Student: The target is LYR motif-containing protein 2 from Protostomia, possibly just one domain of it: MSKLPKAALSLKQFMLRQEVLKLYREIFRTIRQVPDKHSQMELKAWARHDFETNRQQCDEVAIKMLIQHGRRSLTELKTSLQLSEVNGEKK

The binder is a nanobody, starting as: QVQLQESGGGLVQAGGSLRLSCAASGTIGNYLYSGWYRQAPGKEREFVATIRFFMGPSYADSVKGRFTISRDNAKNTVYLQMNSLKPEDTAVYYCAVRSISDSGVDYWGQGTQVTVSS

Structure prediction before any mutation:
């Protein structure tokens, strides 16, 4: 059985990976809006761990699931920040 | 002040299932993490399951594969699905949470009794 060199990432895989990077950048930007410093630090650590755990995925289905997971997490965090403002507290 | 209310406990035969719920009274916004602990008669309180932002659930070895923790962030409610229950699972089950805005402070429920008969 002959082996061929693996091709570089497909354009679709490359574009999906760029979407993941943009998503995590937005997640970290949103975490910086968390007023409690200890919670902000823990959220940064957990988000970084999630990114590092999943960064080596090459499978398109797995990458799409990571994007869905991250977008859901971002929405949850933004909702939490909005609820804090509705309760009358400013940062 | 946040008050947590567990529900769903009771008496069940070995091999059966129960679903525990933990809901906050009032409006507390969100949880940095949430989890379940249990205390059997004559034993120390032990960890059962936890779920945190961005990360998947974690379980004690004694319950892996049988229990599933989940969370409904819109309702600020945490669930523990318990399947294939054994008499060794008999305990008072406690919900614990930490708010994203209140670092260093955990809130605990009053506990719900789960009894598994052989």
């Amino acid at each position: 059985m002959s082996k061929l060199p693996k091709a570089a990432l497909s354009l679709k895989q490359f574009m999906l990976r760029q979407e993941v990077l943009k998503l995590y950048r937005e997640i970290f930007r949103t975490i910086r809006q968390v007023p409690d410093k200890h919670s902000q630090m823990e959220l940064k650590a957990w988000a970084r761990h999630d990114f590092e755990t999943n960064r080596q995925q090459c499978d398109e289905v797995a990458i799409k699931m990571l994007i869905q997971h991250g977008r859901r997490s971002l929405t949850e965090l933004k909702t939490s920040l909005q609820l804090s403002e509705v309760n009358g507290e400013k940062k | 002040q946040v008050q947590l209310q567990e529900s769903g406990g009771g008496l069940v035969q070995a091999g059966g299932s129960l679903r525990l719920s933990c809901a906050a009274s009032g409006t507390i916004g969100n949880y940095l993490y949430s989890g379940w602990y249990r205390q059997a008669p004559g034993k120390e309180r032990e960890f059962v399951a936890t779920i945190r932002f961005f990360m998947g659930p974690s379980y004690a070895d004694s319950v892996k594969g049988r229990f599933t923790i989940s969370r409904d962030n819109a309702k600020n409610t945490v669930y523990l699905q318990m399947n294939s229950l054994k008499p060794e699972d008999t305990a008072v089950y406690y919900c614990a949470v930490r708010s994203i805005s209140d670092s260093g402070v955990d809130y605990w429920g009053q506990g719900t009794q789960v009894t598994v008969s052989s």

How does it sit on the target?

Tutor: It has no reliable predicted pose, so its residues have no assignable contacts. Every structure here, like every gain, loss or neutral effect, is a computational estimate rather than a measurement. Numbering is sequential along each chain, not by an antibody scheme, and substitutions are always in the binder.

Student: What about leucine 32 to tyrosine, phenylalanine 54 to threonine, and serines 99 and 103 to asparagine?

Tutor: These span all three binding loops, the CDRs, and are predicted to leave stability about the same. No clear pose emerges, and the start remains the incumbent, our best design so far.

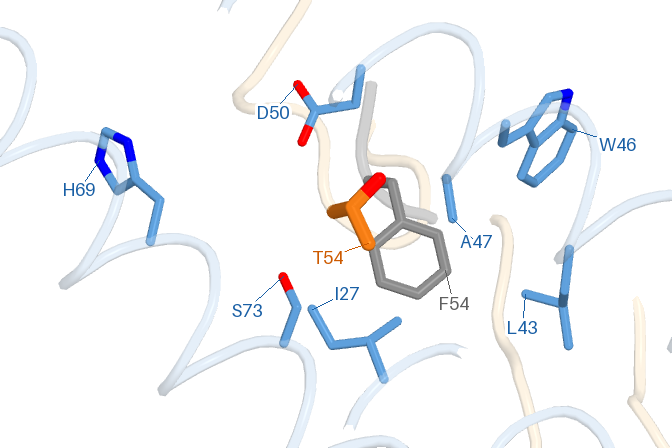
Phenylalanine 54 to threonine, old side chain gray and new orange, with target residues including Trp46 and Asp50 in blue. Each close-up shows one of several predicted models, with close polar atoms joined by dashes; a bond that most other predictions lack is treated as absent in the text.

Student: And serine 101 to valine, in CDR3?

Tutor: Its predicted effect is neutral. The valine only grazes the target's Ser84, probably burying too little surface to matter.

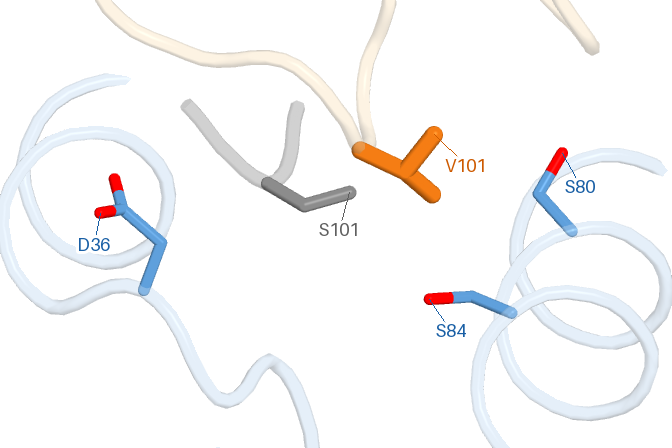
Serine 101 to valine, with target Asp36, Ser80 and Ser84.

Student: Glycine 29 to serine, phenylalanine 53 to tyrosine, phenylalanine 54 to leucine and serine 101 to aspartate?

Tutor: This mutant is predicted to destabilize the complex. Without a dependable pose, no contacts explain why.

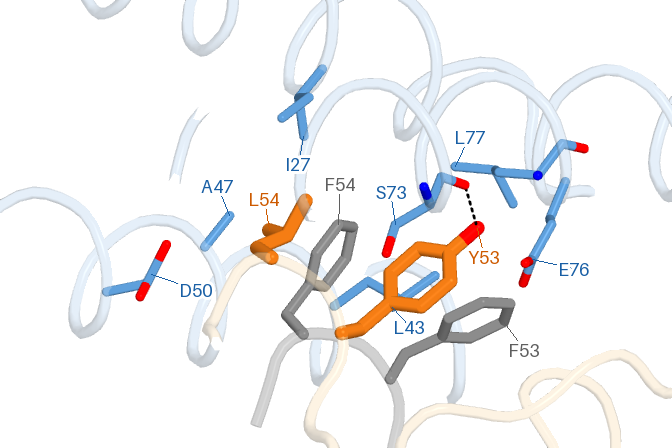
Phenylalanine 54 to leucine and phenylalanine 53 to tyrosine, with target Leu43, Ser73 and Leu77.

Student: How about arginine 52 to lysine, phenylalanine 53 to aspartate and isoleucine 100 to phenylalanine?

Tutor: Destabilization is predicted, and the placement stays uncertain. Trading an aromatic ring for a charge is drastic, but the blame cannot be apportioned.

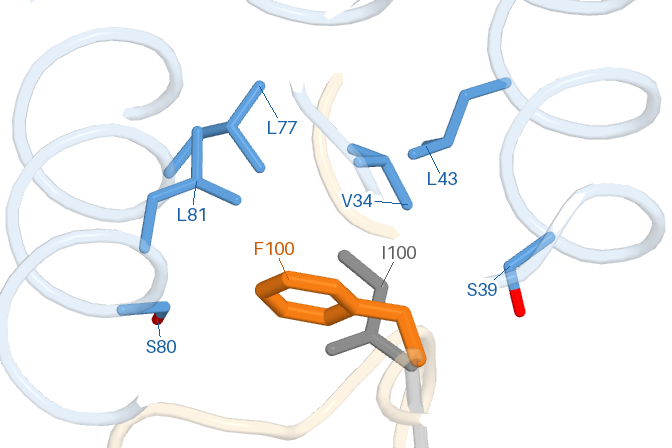
Isoleucine 100 to phenylalanine, with target Val34, Ser39 and Leu43.

Student: Arginine 52 to tyrosine with phenylalanine 54 to leucine?

Tutor: That CDR2 pair is predicted to destabilize the complex. It removes a positive charge and moves an aromatic ring along the loop, but leaves no trustworthy pose to interpret.

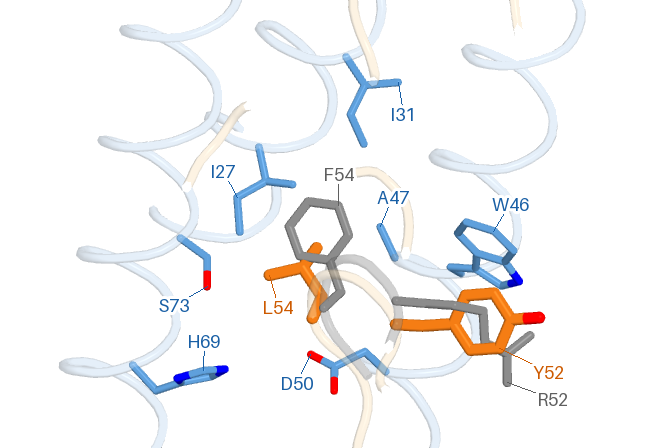
Phenylalanine 54 to leucine and arginine 52 to tyrosine, with target Trp46, Asp50 and His69.

Student: What of glycine 29 to glutamine, leucine 32 to serine and serine 99 to aspartate?

Tutor: These make CDR1 and CDR3 more polar, and are predicted to destabilize the complex. The binder still has no settled position.

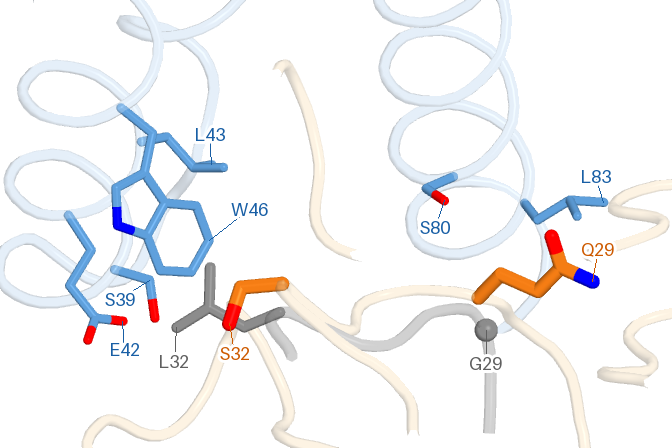
Leucine 32 to serine and glycine 29 to glutamine, with target Leu43, Trp46 and Ser80.

Student: Threonine 27 to serine plus phenylalanine 54 to threonine?

Tutor: Both side chains shrink, and the prediction is a destabilized complex, with no pose firm enough to suggest a cause.

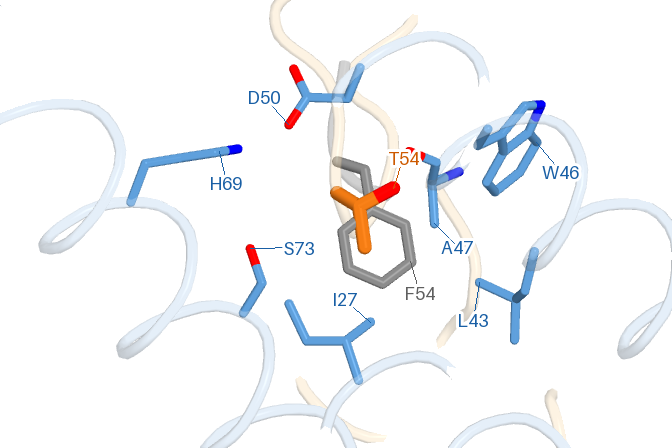
Phenylalanine 54 to threonine, with target Ile27, Ala47 and Ser73.

Student: And threonine 27 to lysine alone?

Tutor: Predicted stability hardly moves. The lysine, in CDR1, finds no lasting partner on the target, which may be why. The start is still the incumbent.

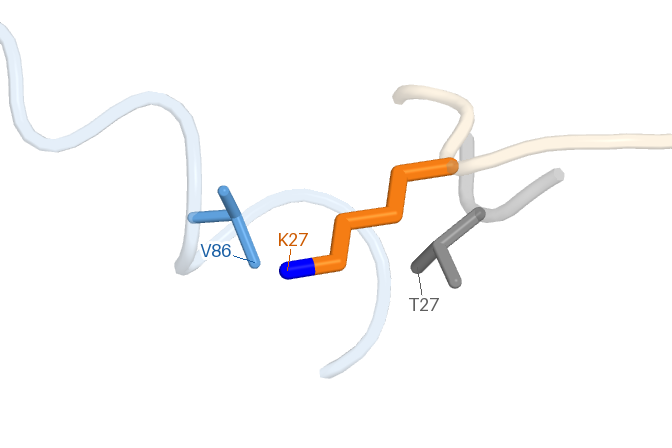
Threonine 27 to lysine, with target Val86 and the old binder laid onto the new pose.

Student: What about leucine 32 to isoleucine and phenylalanine 53 to tryptophan?

Tutor: Together they are predicted to stabilize the complex, and this mutant becomes the incumbent. There is now a defined pose: binder Ile32 rests against the target's Ser39, Leu43 and Trp46, while binder Trp53 meets the target's Leu43, Glu76 and Leu77. The larger ring plausibly bridges hydrophobic surface on two helices, though either substitution could be responsible.

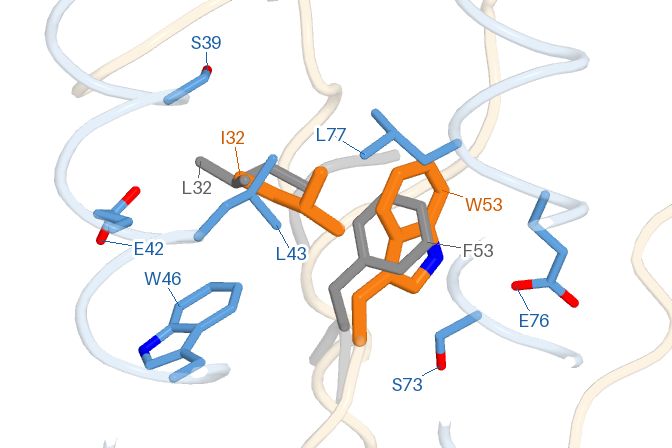
Phenylalanine 53 to tryptophan and leucine 32 to isoleucine, with target Leu43, Trp46 and Leu77.

Student: From there, asparagine 30 to tryptophan and isoleucine 32 back to leucine?

Tutor: Binder Asn30 only brushes the target's Glu76 and Ser80, while Ile32 has the packing just described. The pair is predicted to destabilize the complex severely, and the pose becomes uncertain. Tryptophan may be too bulky at 30, or isoleucine's branching may fit better at 32; this mutant cannot separate the two.

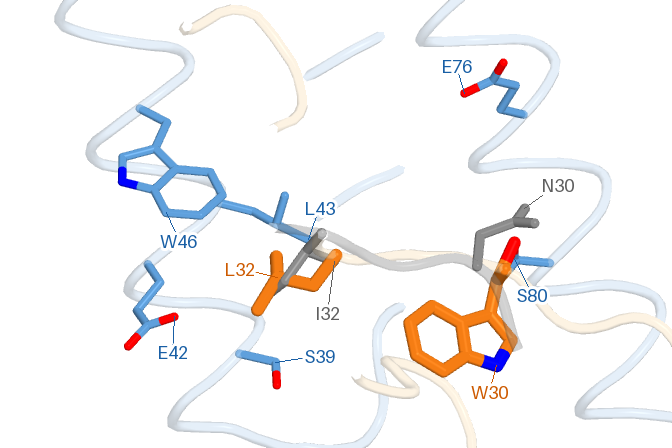
Isoleucine 32 to leucine and asparagine 30 to tryptophan, with target Leu43, Trp46, Glu76 and Ser80.

Student: What does serine 103 to phenylalanine do?

Tutor: The serine hydrogen-bonds to the target's Asp36 and lies against its His38. Replacing it is predicted to destabilize the complex greatly, leaving no reliable pose. The hydroxyl is gone, and a large nonpolar ring probably fits poorly against this polar patch.

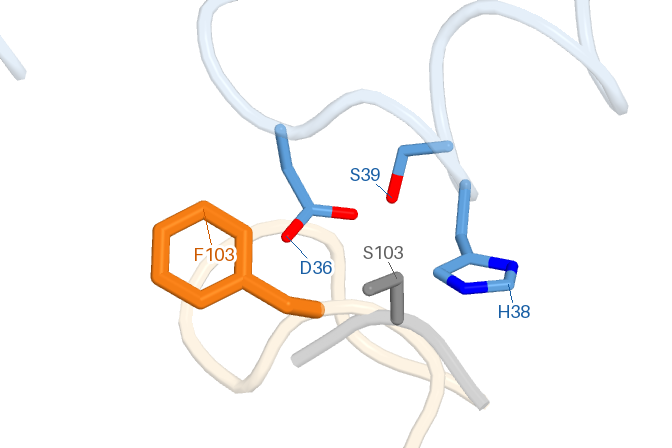
Serine 103 to phenylalanine, laid onto the earlier design's pose, with target Asp36, His38 and Ser39.

Student: Tyrosine 33 to leucine, methionine 55 to tryptophan and arginine 98 to tyrosine?

Tutor: Binder Tyr33 skims the target's Trp46, binder Met55 packs against its Trp46 and His49, and binder Arg98 forms a salt bridge with its Glu42. Strong destabilization is predicted, with no clear placement. Tyrosine cannot supply arginine's charge, and rigid tryptophan may not fit where flexible methionine does, though neither cause is isolated.

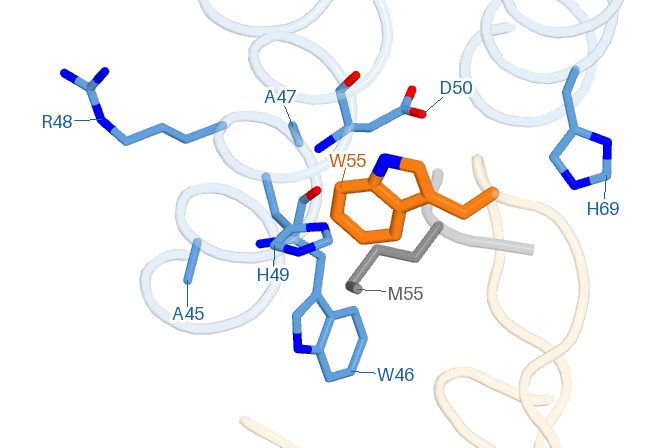
Methionine 55 to tryptophan, laid onto the earlier design's pose, with target Trp46, His49 and Asp50.

Student: How about tyrosine 33 to arginine, glycine 56 to serine and isoleucine 100 to valine?

Tutor: Binder Tyr33 and Gly56 lightly touch the target's Trp46 and His69, respectively. Binder Ile100 nestles against the target's Val34 and Leu43, with a backbone hydrogen bond to its Ser39. This mutant is predicted to destabilize the complex sharply, and loses its defined pose. Shorter valine might leave a gap, but the added charge or lost glycine flexibility could matter too.

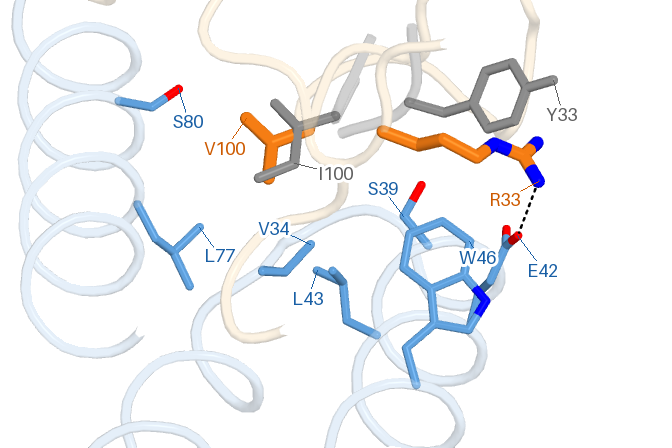
Isoleucine 100 to valine and tyrosine 33 to arginine, with target Val34, Leu43 and Trp46.

Student: And phenylalanine 54 to leucine by itself?

Tutor: The ring contacts the target's Ile27, Ile31, Leu43, Ala47 and Ser73. Leucine is predicted to stabilize the complex and is carried forward. It sits against the target's Ala47, Asp50 and Ser73, with a backbone hydrogen bond to its His69. Binder Trp53 now reaches target Ile31 and hydrogen-bonds to the backbone of target Ser73, and binder Asn30 gains a backbone bond to target Ser80. In exchange, binder Ile32 and Trp53 lose packing on target Trp46 and Glu76, respectively, and binder Ile100 loses its backbone bond.

The smaller residue may let the neighboring tryptophan settle deeper. The same substitution appears in earlier losing mutants, with different companions and without Trp53, so a group's result need not hold for each member.

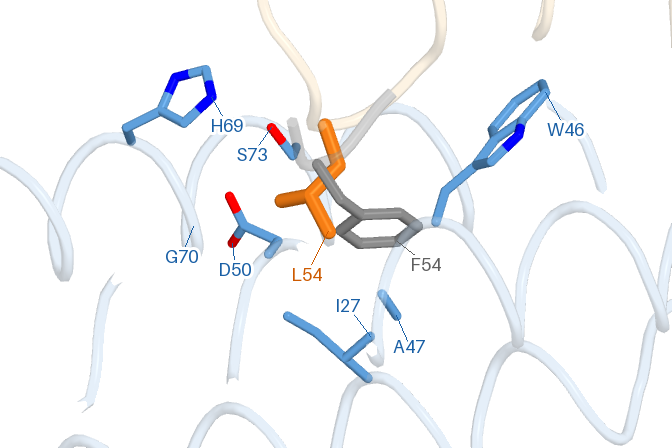
Phenylalanine 54 to leucine, with target Ala47, Asp50, His69 and Ser73.

Student: What about asparagine 30 to leucine, serine 99 to threonine, and serines 101 and 103 to alanine?

Tutor: Binder Asn30 leans on target Glu76 and hydrogen-bonds to its backbone, besides bonding to target Ser80. Binder Ser99 has no steady partner, while Ser101 and Ser103 now just graze the target's Ser84 and Asp36, respectively. The set is predicted to stabilize the complex, giving a new incumbent.

Binder Leu30 packs against target Leu77 and keeps the backbone bond to Ser80. Binder Thr99 brushes target Ser39, Ala101 contacts nothing consistently, and Ala103 rests on target His38. Binder Ile32 and Ile100 regain their lost contacts, though Ile100 leaves target Ser80 and Leu81. Leucine's hydrophobic contact may contribute, and alanine's acceptance at 103 suggests small size matters more there than a hydroxyl.

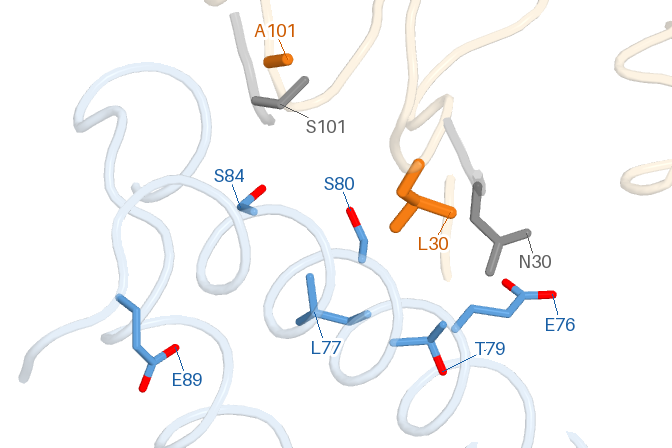
Asparagine 30 to leucine and serine 101 to alanine, with target Glu76, Leu77, Ser80 and Ser84.

Student: Glycine 29 to histidine, tryptophan 53 to asparagine, isoleucine 100 to tryptophan and alanine 103 to asparagine?

Tutor: Binder Gly29 barely reaches target Ser80, whereas Trp53 lies among the target's Ile31, Leu43, Ser73 and Leu77. Binder Ile100 covers target Val34 and Leu43, and binder Ala103 meets target His38. A large destabilization is predicted, and no dependable pose remains. Losing the central ring is a likely cause, although crowding at 100 or the other substitutions could contribute.

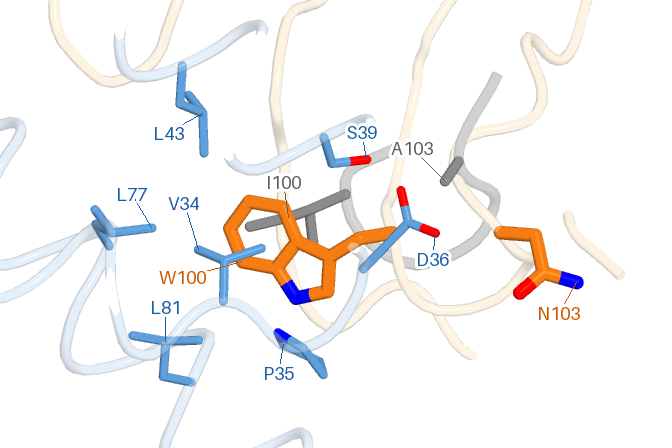
Isoleucine 100 to tryptophan and alanine 103 to asparagine, with target Val34, Asp36 and Leu43.

Student: What happens with aspartate 102 to glycine?

Tutor: The aspartate has no persistent target contact. Its replacement is predicted to destabilize the complex. The glycine skims target Asp36; binder Ile100 gains target Leu81 but loses its bond to Ser39, and binder Leu54 loses target Ser73. Glycine may alter the loop's shape, with effects that depend on its surroundings.

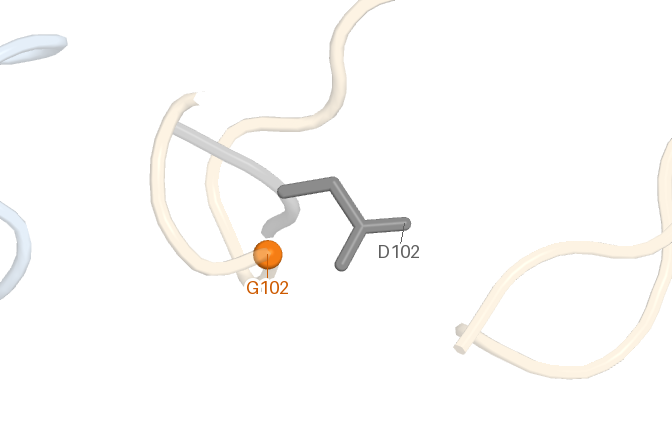
Aspartate 102 to glycine, with no target residue close enough to draw.

Student: And glycine 29 to serine, tyrosine 31 to isoleucine and aspartate 102 to glycine?

Tutor: Binder Gly29 grazes target Ser80, and the other two have no regular partners. This combination is predicted to stabilize the complex and becomes the incumbent. None of the new residues contacts the target steadily. Binder Trp53 adds packing against target Trp46, and binder Leu30 swaps its backbone bond to target Ser80 for packing. Since Gly102 alone is unfavorable, one or both CDR1 substitutions seem to make the difference, perhaps through loop shape; their own contacts do not explain it.

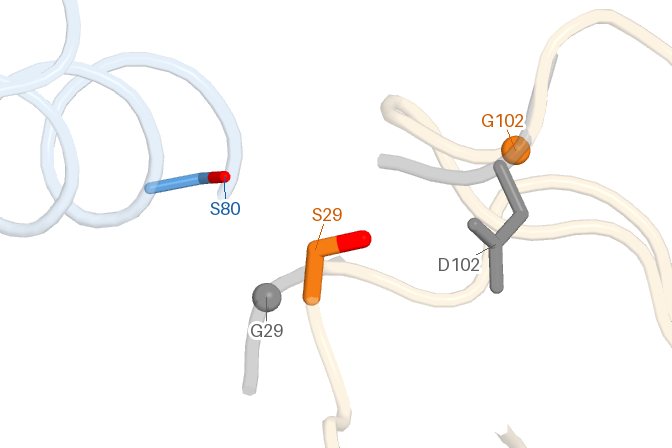
Aspartate 102 to glycine and glycine 29 to serine, with target Ser80.

Student: Which design is best overall?

Tutor: That one, predicted to form a far more stable complex than the start, with a confidently modelled interface. It carries Ser29, Leu30, Ile31, Ile32, Trp53, Leu54, Thr99, Ala101, Gly102 and Ala103.

Its sequence is: QVQLQESGGGLVQAGGSLRLSCAASGTISLIIYSGWYRQAPGKEREFVATIRWLMGPSYADSVKGRFTISRDNAKNTVYLQMNSLKPEDTAVYYCAVRTIAGAGVDYWGQGTQVTVSS

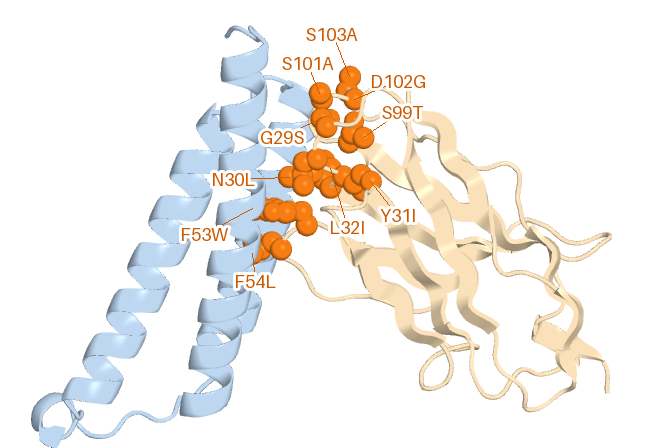
The whole final complex, target pale blue and binder pale orange, with side chains that differ from the start as orange spheres.

Student: So what does this target want from a binder?

Tutor: The predictions favor fitted hydrophobic side chains across its helices. At the center is tryptophan at binder position 53, touching the target's Ile27, Ile31, Leu43, Trp46 and Leu77 and hydrogen-bonding to its Ser73 backbone, with leucine preferred over phenylalanine beside it at 54. Branched aliphatic residues surround them: binder Leu30 on target Leu77, binder Ile32 on target Leu43 and Trp46, and binder Ile100 on target Val34 and Leu43. Binder Arg52 and Met55 also cover target Trp46, while binder Arg98 and framework Arg71 form salt bridges with target Glu42 and Glu76, respectively.

The predictions favor keeping 103 small and avoiding glycine at 102 on its own. More tentatively, because those substitutions come in groups, they disfavor small polar residues at 53, tryptophan at 30, 55 or 100, and losing the charge at 98.